Side-chain swaps in a minibinder for an outer membrane beta-barrel

The target, an outer membrane beta-barrel protein from Alcanivoracaceae: MNKKTLISLLALGLTGPAWATEGHSQMGGFFGLKAGQMMVDAVDDGIGMDFDDSTNIGFYTGYVGESGLGFEIEYTQPTSKAGTGVPSVDYELTTIAAYGTFRSDGNVYLKGKAGLLREEVKVSGPGGSFSDRDSGLSVGAGLGFMLGRSRLEVEFTIIESDVNYLSVGFIF

The starting binder, 65 residues long: NEEKIQILKIAFTVAQYLMEQIYKMIEENEDLDEEEKEIAKEYAKAFQERMLETYKEDIEILKQQ

Co-folded model of the target and the binder:
Amino acid sequence: MNKKTLISLLALGLTGPAWATEGHSQMGGFFGLKAGQMMVDAVDDGIGMDFDDSTNIGFYTGYVGESGLGFEIEYTQPTSKAGTGVPSVDYELTTIAAYGTFRSDGNVYLKGKAGLLREEVKVSGPGGSFSDRDSGLSVGAGLGFMLGRSRLEVEFTIIESDVNYLSVGFIF
Amino acid sequence: NEEKIQILKIAFTVAQYLMEQIYKMIEENEDLDEEEKEIAKEYAKAFQERMLETYKEDIEILKQQ
């Protein structure tokens, strides 16, 4: 998870609009960009770590079926390292997920998602770096707004029990 | 629909800024060799061009509503 993930997701996103069809107002394949804040709860108060929020940007691509049920694959990575509360010690949080999704119909719509997410936390300091990986269930909800064929989505995602992601997405 | 057009313009501006960050992330990626970075930038450029075309179409769609 892994050297070519970014290239692969970009290539996949370029094929998404080729699946666009009529039907449910959001029906068809799509590709989007998102950005937002990963809000990481303090993990260990006993050693003075207090993780700053991480600004993460990413891509998501998927399909919305006739009923509003669909799926999406999402990748995010930080725009920069974020602090841990310990001087010279920073972290990077990267995620990849696959969700089943539901979007209601209409120019203003509700979005729900649930799926599996893999995260990687890389912690860096003067002595080197360490990575930890974990996988688990992730769920989210949001509102979407149709702007012609484009869509704007505001989402709150529970990445895991200690990490939430508040994001704005733009789908073309 | 005038309000939707303004929201779309703001969203497009933010999306263009996000594309600049993506180019930076590609260039700074330590796991990609120079050929892979060029391929990724070409994909990102193609996506950015599609984004502009979709934006133009959406402006026309929203004006007709």

The binder's two helices meet the target's N-terminal helix, a largely hydrophobic strand surface including Phe31, Leu33 and Phe170, and loop residues such as Arg149 and Phe172. All structures and binding outcomes here are computed, not measured. Every swap is made in the binder, and each design is compared with the reference, the best design so far.

The first design pairs M19F with Y43N. Met19 touches the target's Leu33, and Tyr43 its Leu10, Ala11 and Leu14. Is the variant predicted to bind more or less avidly? More avidly, and it becomes the reference. Phe19 keeps Leu33 and reaches target Phe172, Asn43 retains only Leu14, and binder Arg50 gains a hydrogen bond to the Phe172 backbone. Added aromatic packing may help, though the swaps cannot be credited separately.

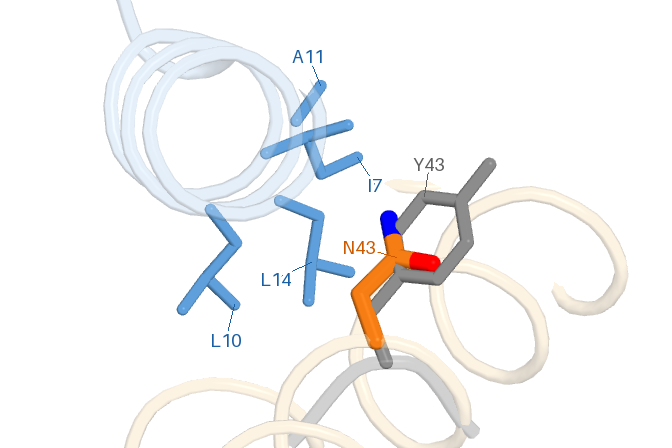
Y43N beside target Ile7, Leu10, Ala11 and Leu14, with the old side chain gray, the new one orange and target residues blue. Dashes in these pictures mark polar contacts in a single prediction; some don't hold up in repeat predictions, and the text doesn't count them.

Leu18 rests on the target's Leu33 and Ala35, and Ala40 on its Ile7. With L18I and A40M, would the modelled binder hold on more firmly? No, about as firmly, so the reference stays. Ile18 loses Ala35 while Met40 adds target Leu6; these small hydrophobic changes may cancel, or neither may matter much.

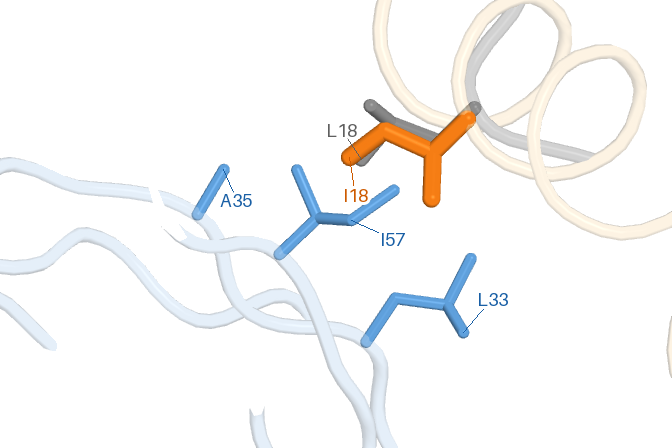
L18I with target Leu33, Ala35 and Ile57.

Ile22 only grazes the target's Leu33, while Met51 lies against its Phe170 and Phe172. Are I22Y and M51W together favourable for predicted binding? No, strongly unfavourable, and both are dropped. No reliable bound arrangement emerges, so there are no new contacts to read. Either larger ring might crowd the interface.

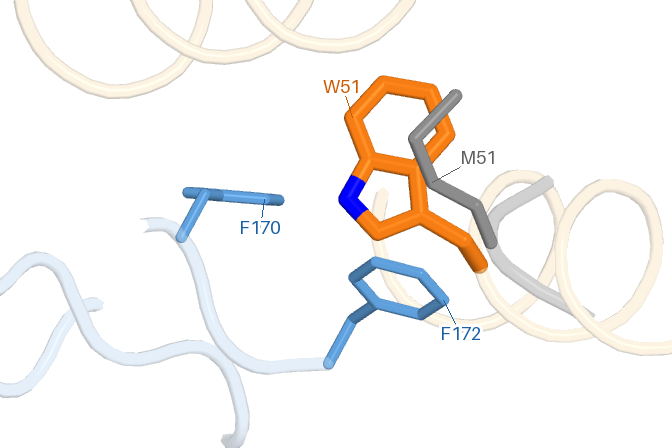
M51W with target Phe170 and Phe172.

Phe47 contacts the target's Gly13, Leu14 and Phe31. Suppose someone claims that F47N makes a better predicted binder: should we agree? Yes, and this design becomes the reference, carrying M19F and Y43N with it. Asn47 keeps Gly13 and Phe31 and hydrogen-bonds to the backbone of target Leu10. Binder Phe19, Gln21 and Met25 also gain contacts with target Phe31, Ile57 and Tyr75, respectively. Removing the bulky ring may let the binder settle more closely.

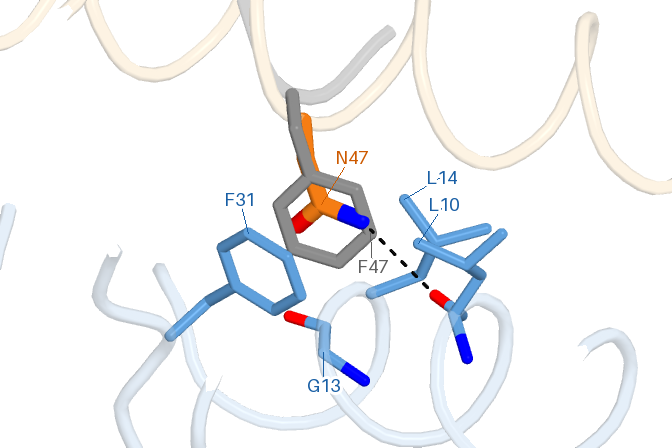
F47N among target Leu10, Gly13, Leu14 and Phe31.

Besides that bond from Asn47, binder Arg50 hydrogen-bonds to the backbones of target Gly13 and Phe172 and touches Pro17. In what direction, if any, do N47A and R50I move predicted binding? It stays about level, and neither is kept. The hydrogen bonds vanish, but Ala47 still touches target Phe31, and Ile50 meets Pro17 and Phe172. This suggests that Asn47 helps more by replacing a large ring than by forming its bond.

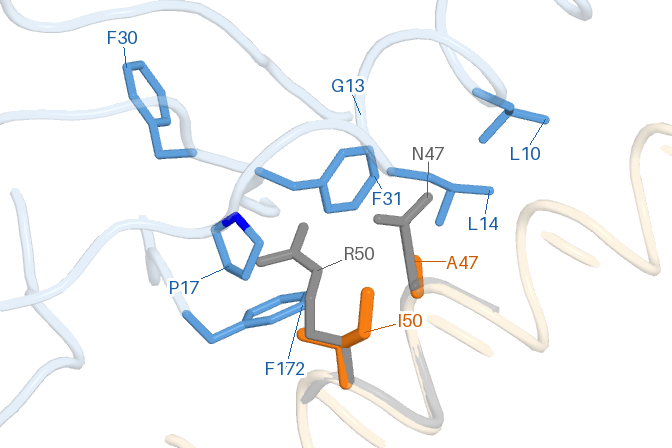
R50I and N47A near target Leu10, Gly13, Pro17, Phe31 and Phe172.

Phe19 sits among the target's Phe31, Leu33 and Phe172, and Ala44 touches its Leu10. Is predicted binding gained or reduced with F19Y and A44P? Greatly reduced, so the reference stands. Tyr19 loses Phe31, and Pro44 shifts to target Leu14. Proline may distort the binder's second helix, and a hydroxyl may suit the oily patch poorly; either could be responsible.

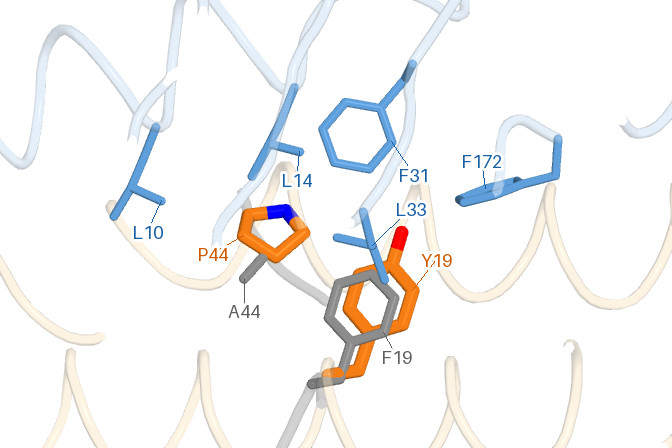
F19Y and A44P with target Leu10, Leu14, Phe31, Leu33 and Phe172.

Met51 and Thr54 both lean on the target's Phe172, and Met51 also on its Phe170. Should a design with M51I and T54L bind more or less avidly? Far less avidly, by prediction, and it is set aside. The model cannot place the binder with confidence. Branched isoleucine may fit worse than flexible methionine, or Leu54 may be too large, but no contacts are available to decide.

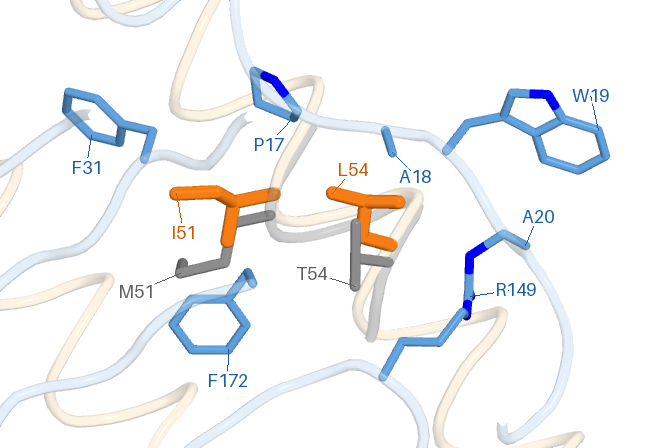
T54L and M51I near target Pro17, Phe31, Arg149 and Phe172.

In the current reference, Leu18 covers the target's Leu33, Ala35 and Ile57, and Leu62 touches its Leu147. Would L18F with L62N give a firmer predicted hold? No, a less firm one, and neither is retained. Phe18 adds target Lys34 and Asn62 hydrogen-bonds to the Leu147 backbone, while binder Leu8 loses target Phe170. Several contacts appear elsewhere, yet a ring at 18 may sit less comfortably on the strands.

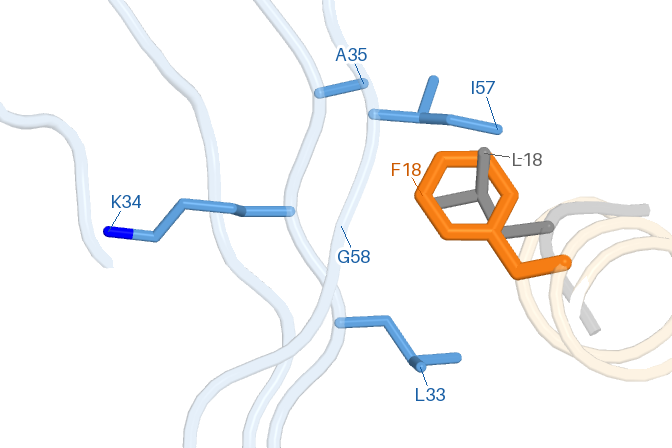
L18F over target Leu33, Lys34, Ala35 and Ile57.

Return to Arg50, which touches target Pro17 and bonds to the Gly13 and Phe172 backbones. Is R50I alone a favourable change for predicted binding? It is neutral, so arginine stays. Ile50 lies against Pro17 and Phe172, and nonpolar packing may make up for the lost bonds. Binder Phe19 also loses target Phe31, at no evident cost.

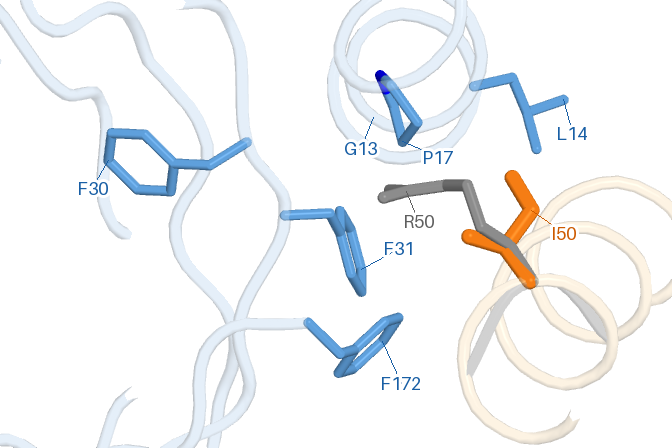
R50I near target Gly13, Leu14, Pro17 and Phe172.

Now take L18F alone, replacing the leucine that spans target Leu33, Ala35 and Ile57. Would you agree that it is a better predicted binder? You should disagree: it fares worse and is discarded. Phe18 again adds target Lys34, but binder Gln21 loses Ile57. This swap could therefore account for the earlier loss alongside L62N. Since isoleucine is tolerated in its pairing, the spot seems to prefer a medium aliphatic side chain.

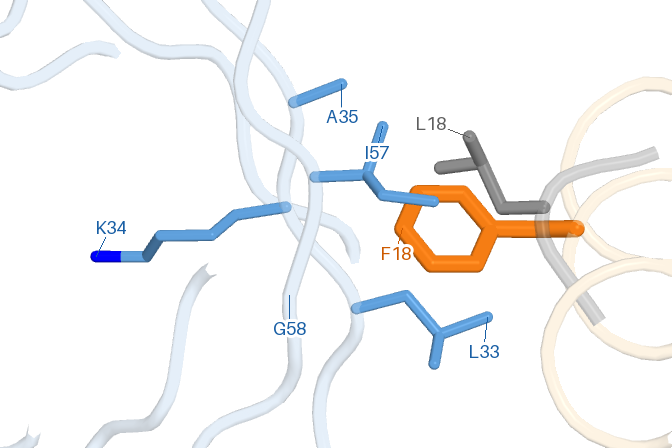
L18F against target Leu33, Lys34, Ala35 and Ile57.

Binder Ala11 touches the target's Phe170, while Asn47 meets its Gly13, Phe31 and Leu10 backbone. Which way do A11G and N47L move predicted binding? Neither way appreciably, and the reference is unchanged. Gly11 hardly reaches Phe170, and Leu47 trades the hydrogen bond for packing against target Leu10, Gly13, Leu14 and Phe31. Position 47 appears to accept various side chains smaller than phenylalanine, polar or not.

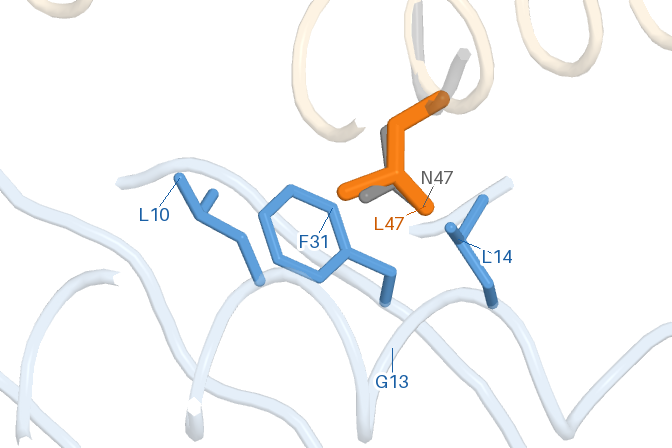
N47L among target Leu10, Gly13, Leu14 and Phe31.

Phe19 bridges the target's Phe31, Leu33 and Phe172. Is predicted binding gained or reduced with F19L alone? Reduced, so phenylalanine stays. Leu19 reaches only Leu33, and contacts reshuffle along the binder's first helix. Like the original methionine, leucine misses Phe172, suggesting that the ring's reach and aromatic packing matter here.

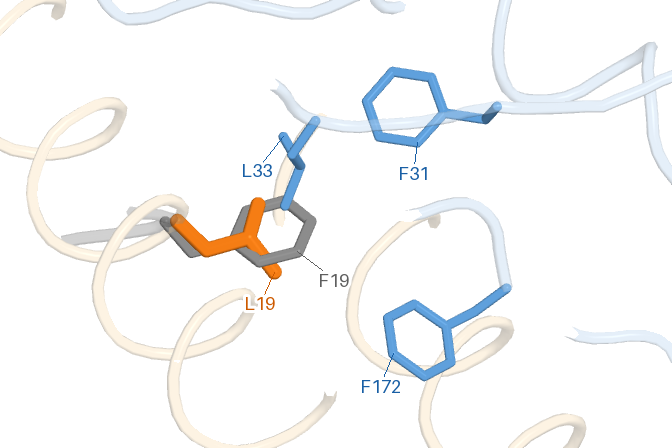
F19L with target Phe31, Leu33 and Phe172.

Another design combines F19L, at that same three-residue patch, with M51A, where methionine touches target Phe170 and Phe172. Is it expected to bind more or less avidly than the reference? Less avidly, and it is not kept. Leu19 again holds only Leu33, and Ala51 keeps only Phe172. F19L alone gives a broadly similar loss, so shrinking Met51 shows no clear extra cost.

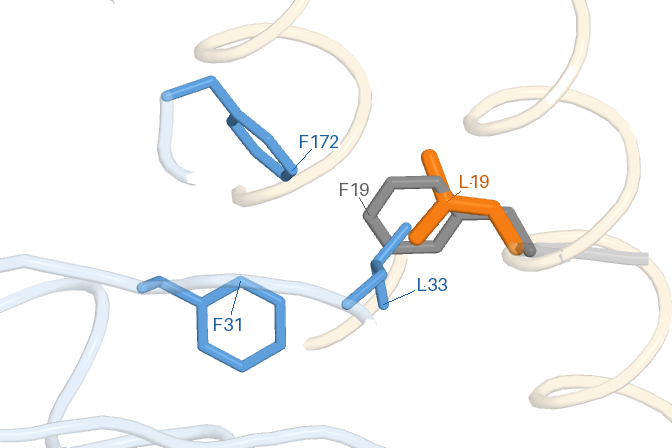
F19L beside target Phe31, Leu33 and Phe172.

Ala15 faces the target's Phe170, and Leu32, in the binder's loop, touches the target's Lys3 and Ile7. With A15R and L32F, would the modelled grip be firmer? No, far weaker, and both are dropped. Arg15 adds target Phe172 and Phe32 adds Leu6, but binder Leu8 and Met51 lose Phe170, and Phe19 loses Phe31. A long, charged side chain probably disrupts this aromatic cluster, although L32F may contribute.

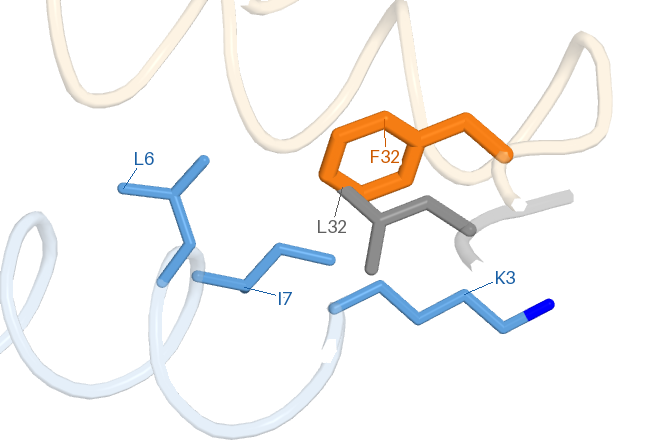
L32F with target Lys3, Leu6 and Ile7.

Leu8 contacts the target's Leu147 and Phe170. Glu36 touches the target's Lys3 and Ile7 and forms a salt bridge with its Lys4. Are L8F and E36L favourable for predicted binding? No, markedly unfavourable, so the reference holds. Phe8 adds target Ser150, Leu36 makes no lasting contact, and the binder's own Lys4 and Ile7 leave Leu147. The lost charge pair, crowding by the new ring, or both could explain the fall.

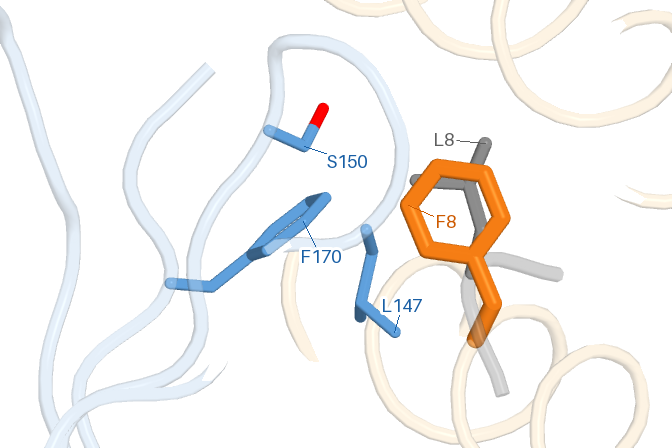
L8F with target Leu147, Ser150 and Phe170.

Met25 lies against the target's Tyr75 and Gln77. The claim is that M25Y improves predicted binding: agree or disagree? Disagree; it is about equal, and methionine remains. Tyr25 keeps both partners, adds target Leu6 and hydrogen-bonds to Tyr75. The contacts do not explain why these additions bring no gain.

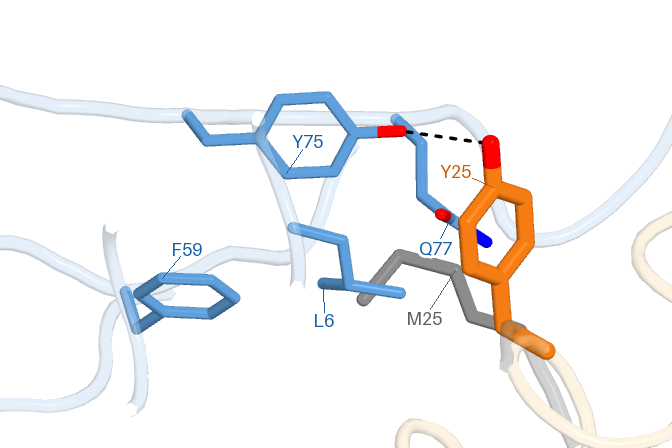
M25Y with target Leu6, Phe59, Tyr75 and Gln77.

The best design overall carries M19F, Y43N and F47N, and is predicted to bind far better than the start, with a confidently modelled interface: NEEKIQILKIAFTVAQYLFEQIYKMIEENEDLDEEEKEIAKENAKANQERMLETYKEDIEILKQQ

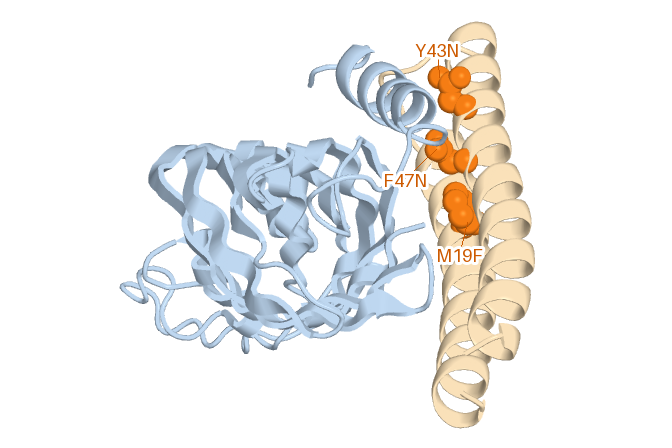
The whole final complex, with the target pale blue, the binder pale orange and the side chains that differ from the start as orange spheres.

For this target, the predictions favour phenylalanine at binder position 19, reaching target Leu33 and Phe172, and a medium aliphatic residue at 18. Facing the target's N-terminal helix, they favour something smaller than phenylalanine at 47; Asn43 is compatible but never tested alone. Positions 25 and 50 tolerate the alternatives tried, and extra hydrogen bonds need not bring a gain. Binder Glu57 pairs with target Arg149, and Asp58 hydrogen-bonds to Arg149 and Ser150, though neither is varied.

The predictions argue against leucine at 19 and phenylalanine at 18. The largest losses all come from paired swaps, so the remaining advice is less certain: keep Leu8, Ala15, Met51 and Thr54 around target Phe170 and Phe172, keep Glu36 opposite the target's Lys4, and be wary of tyrosine at 19 or 22, phenylalanine at 32 and proline at 44.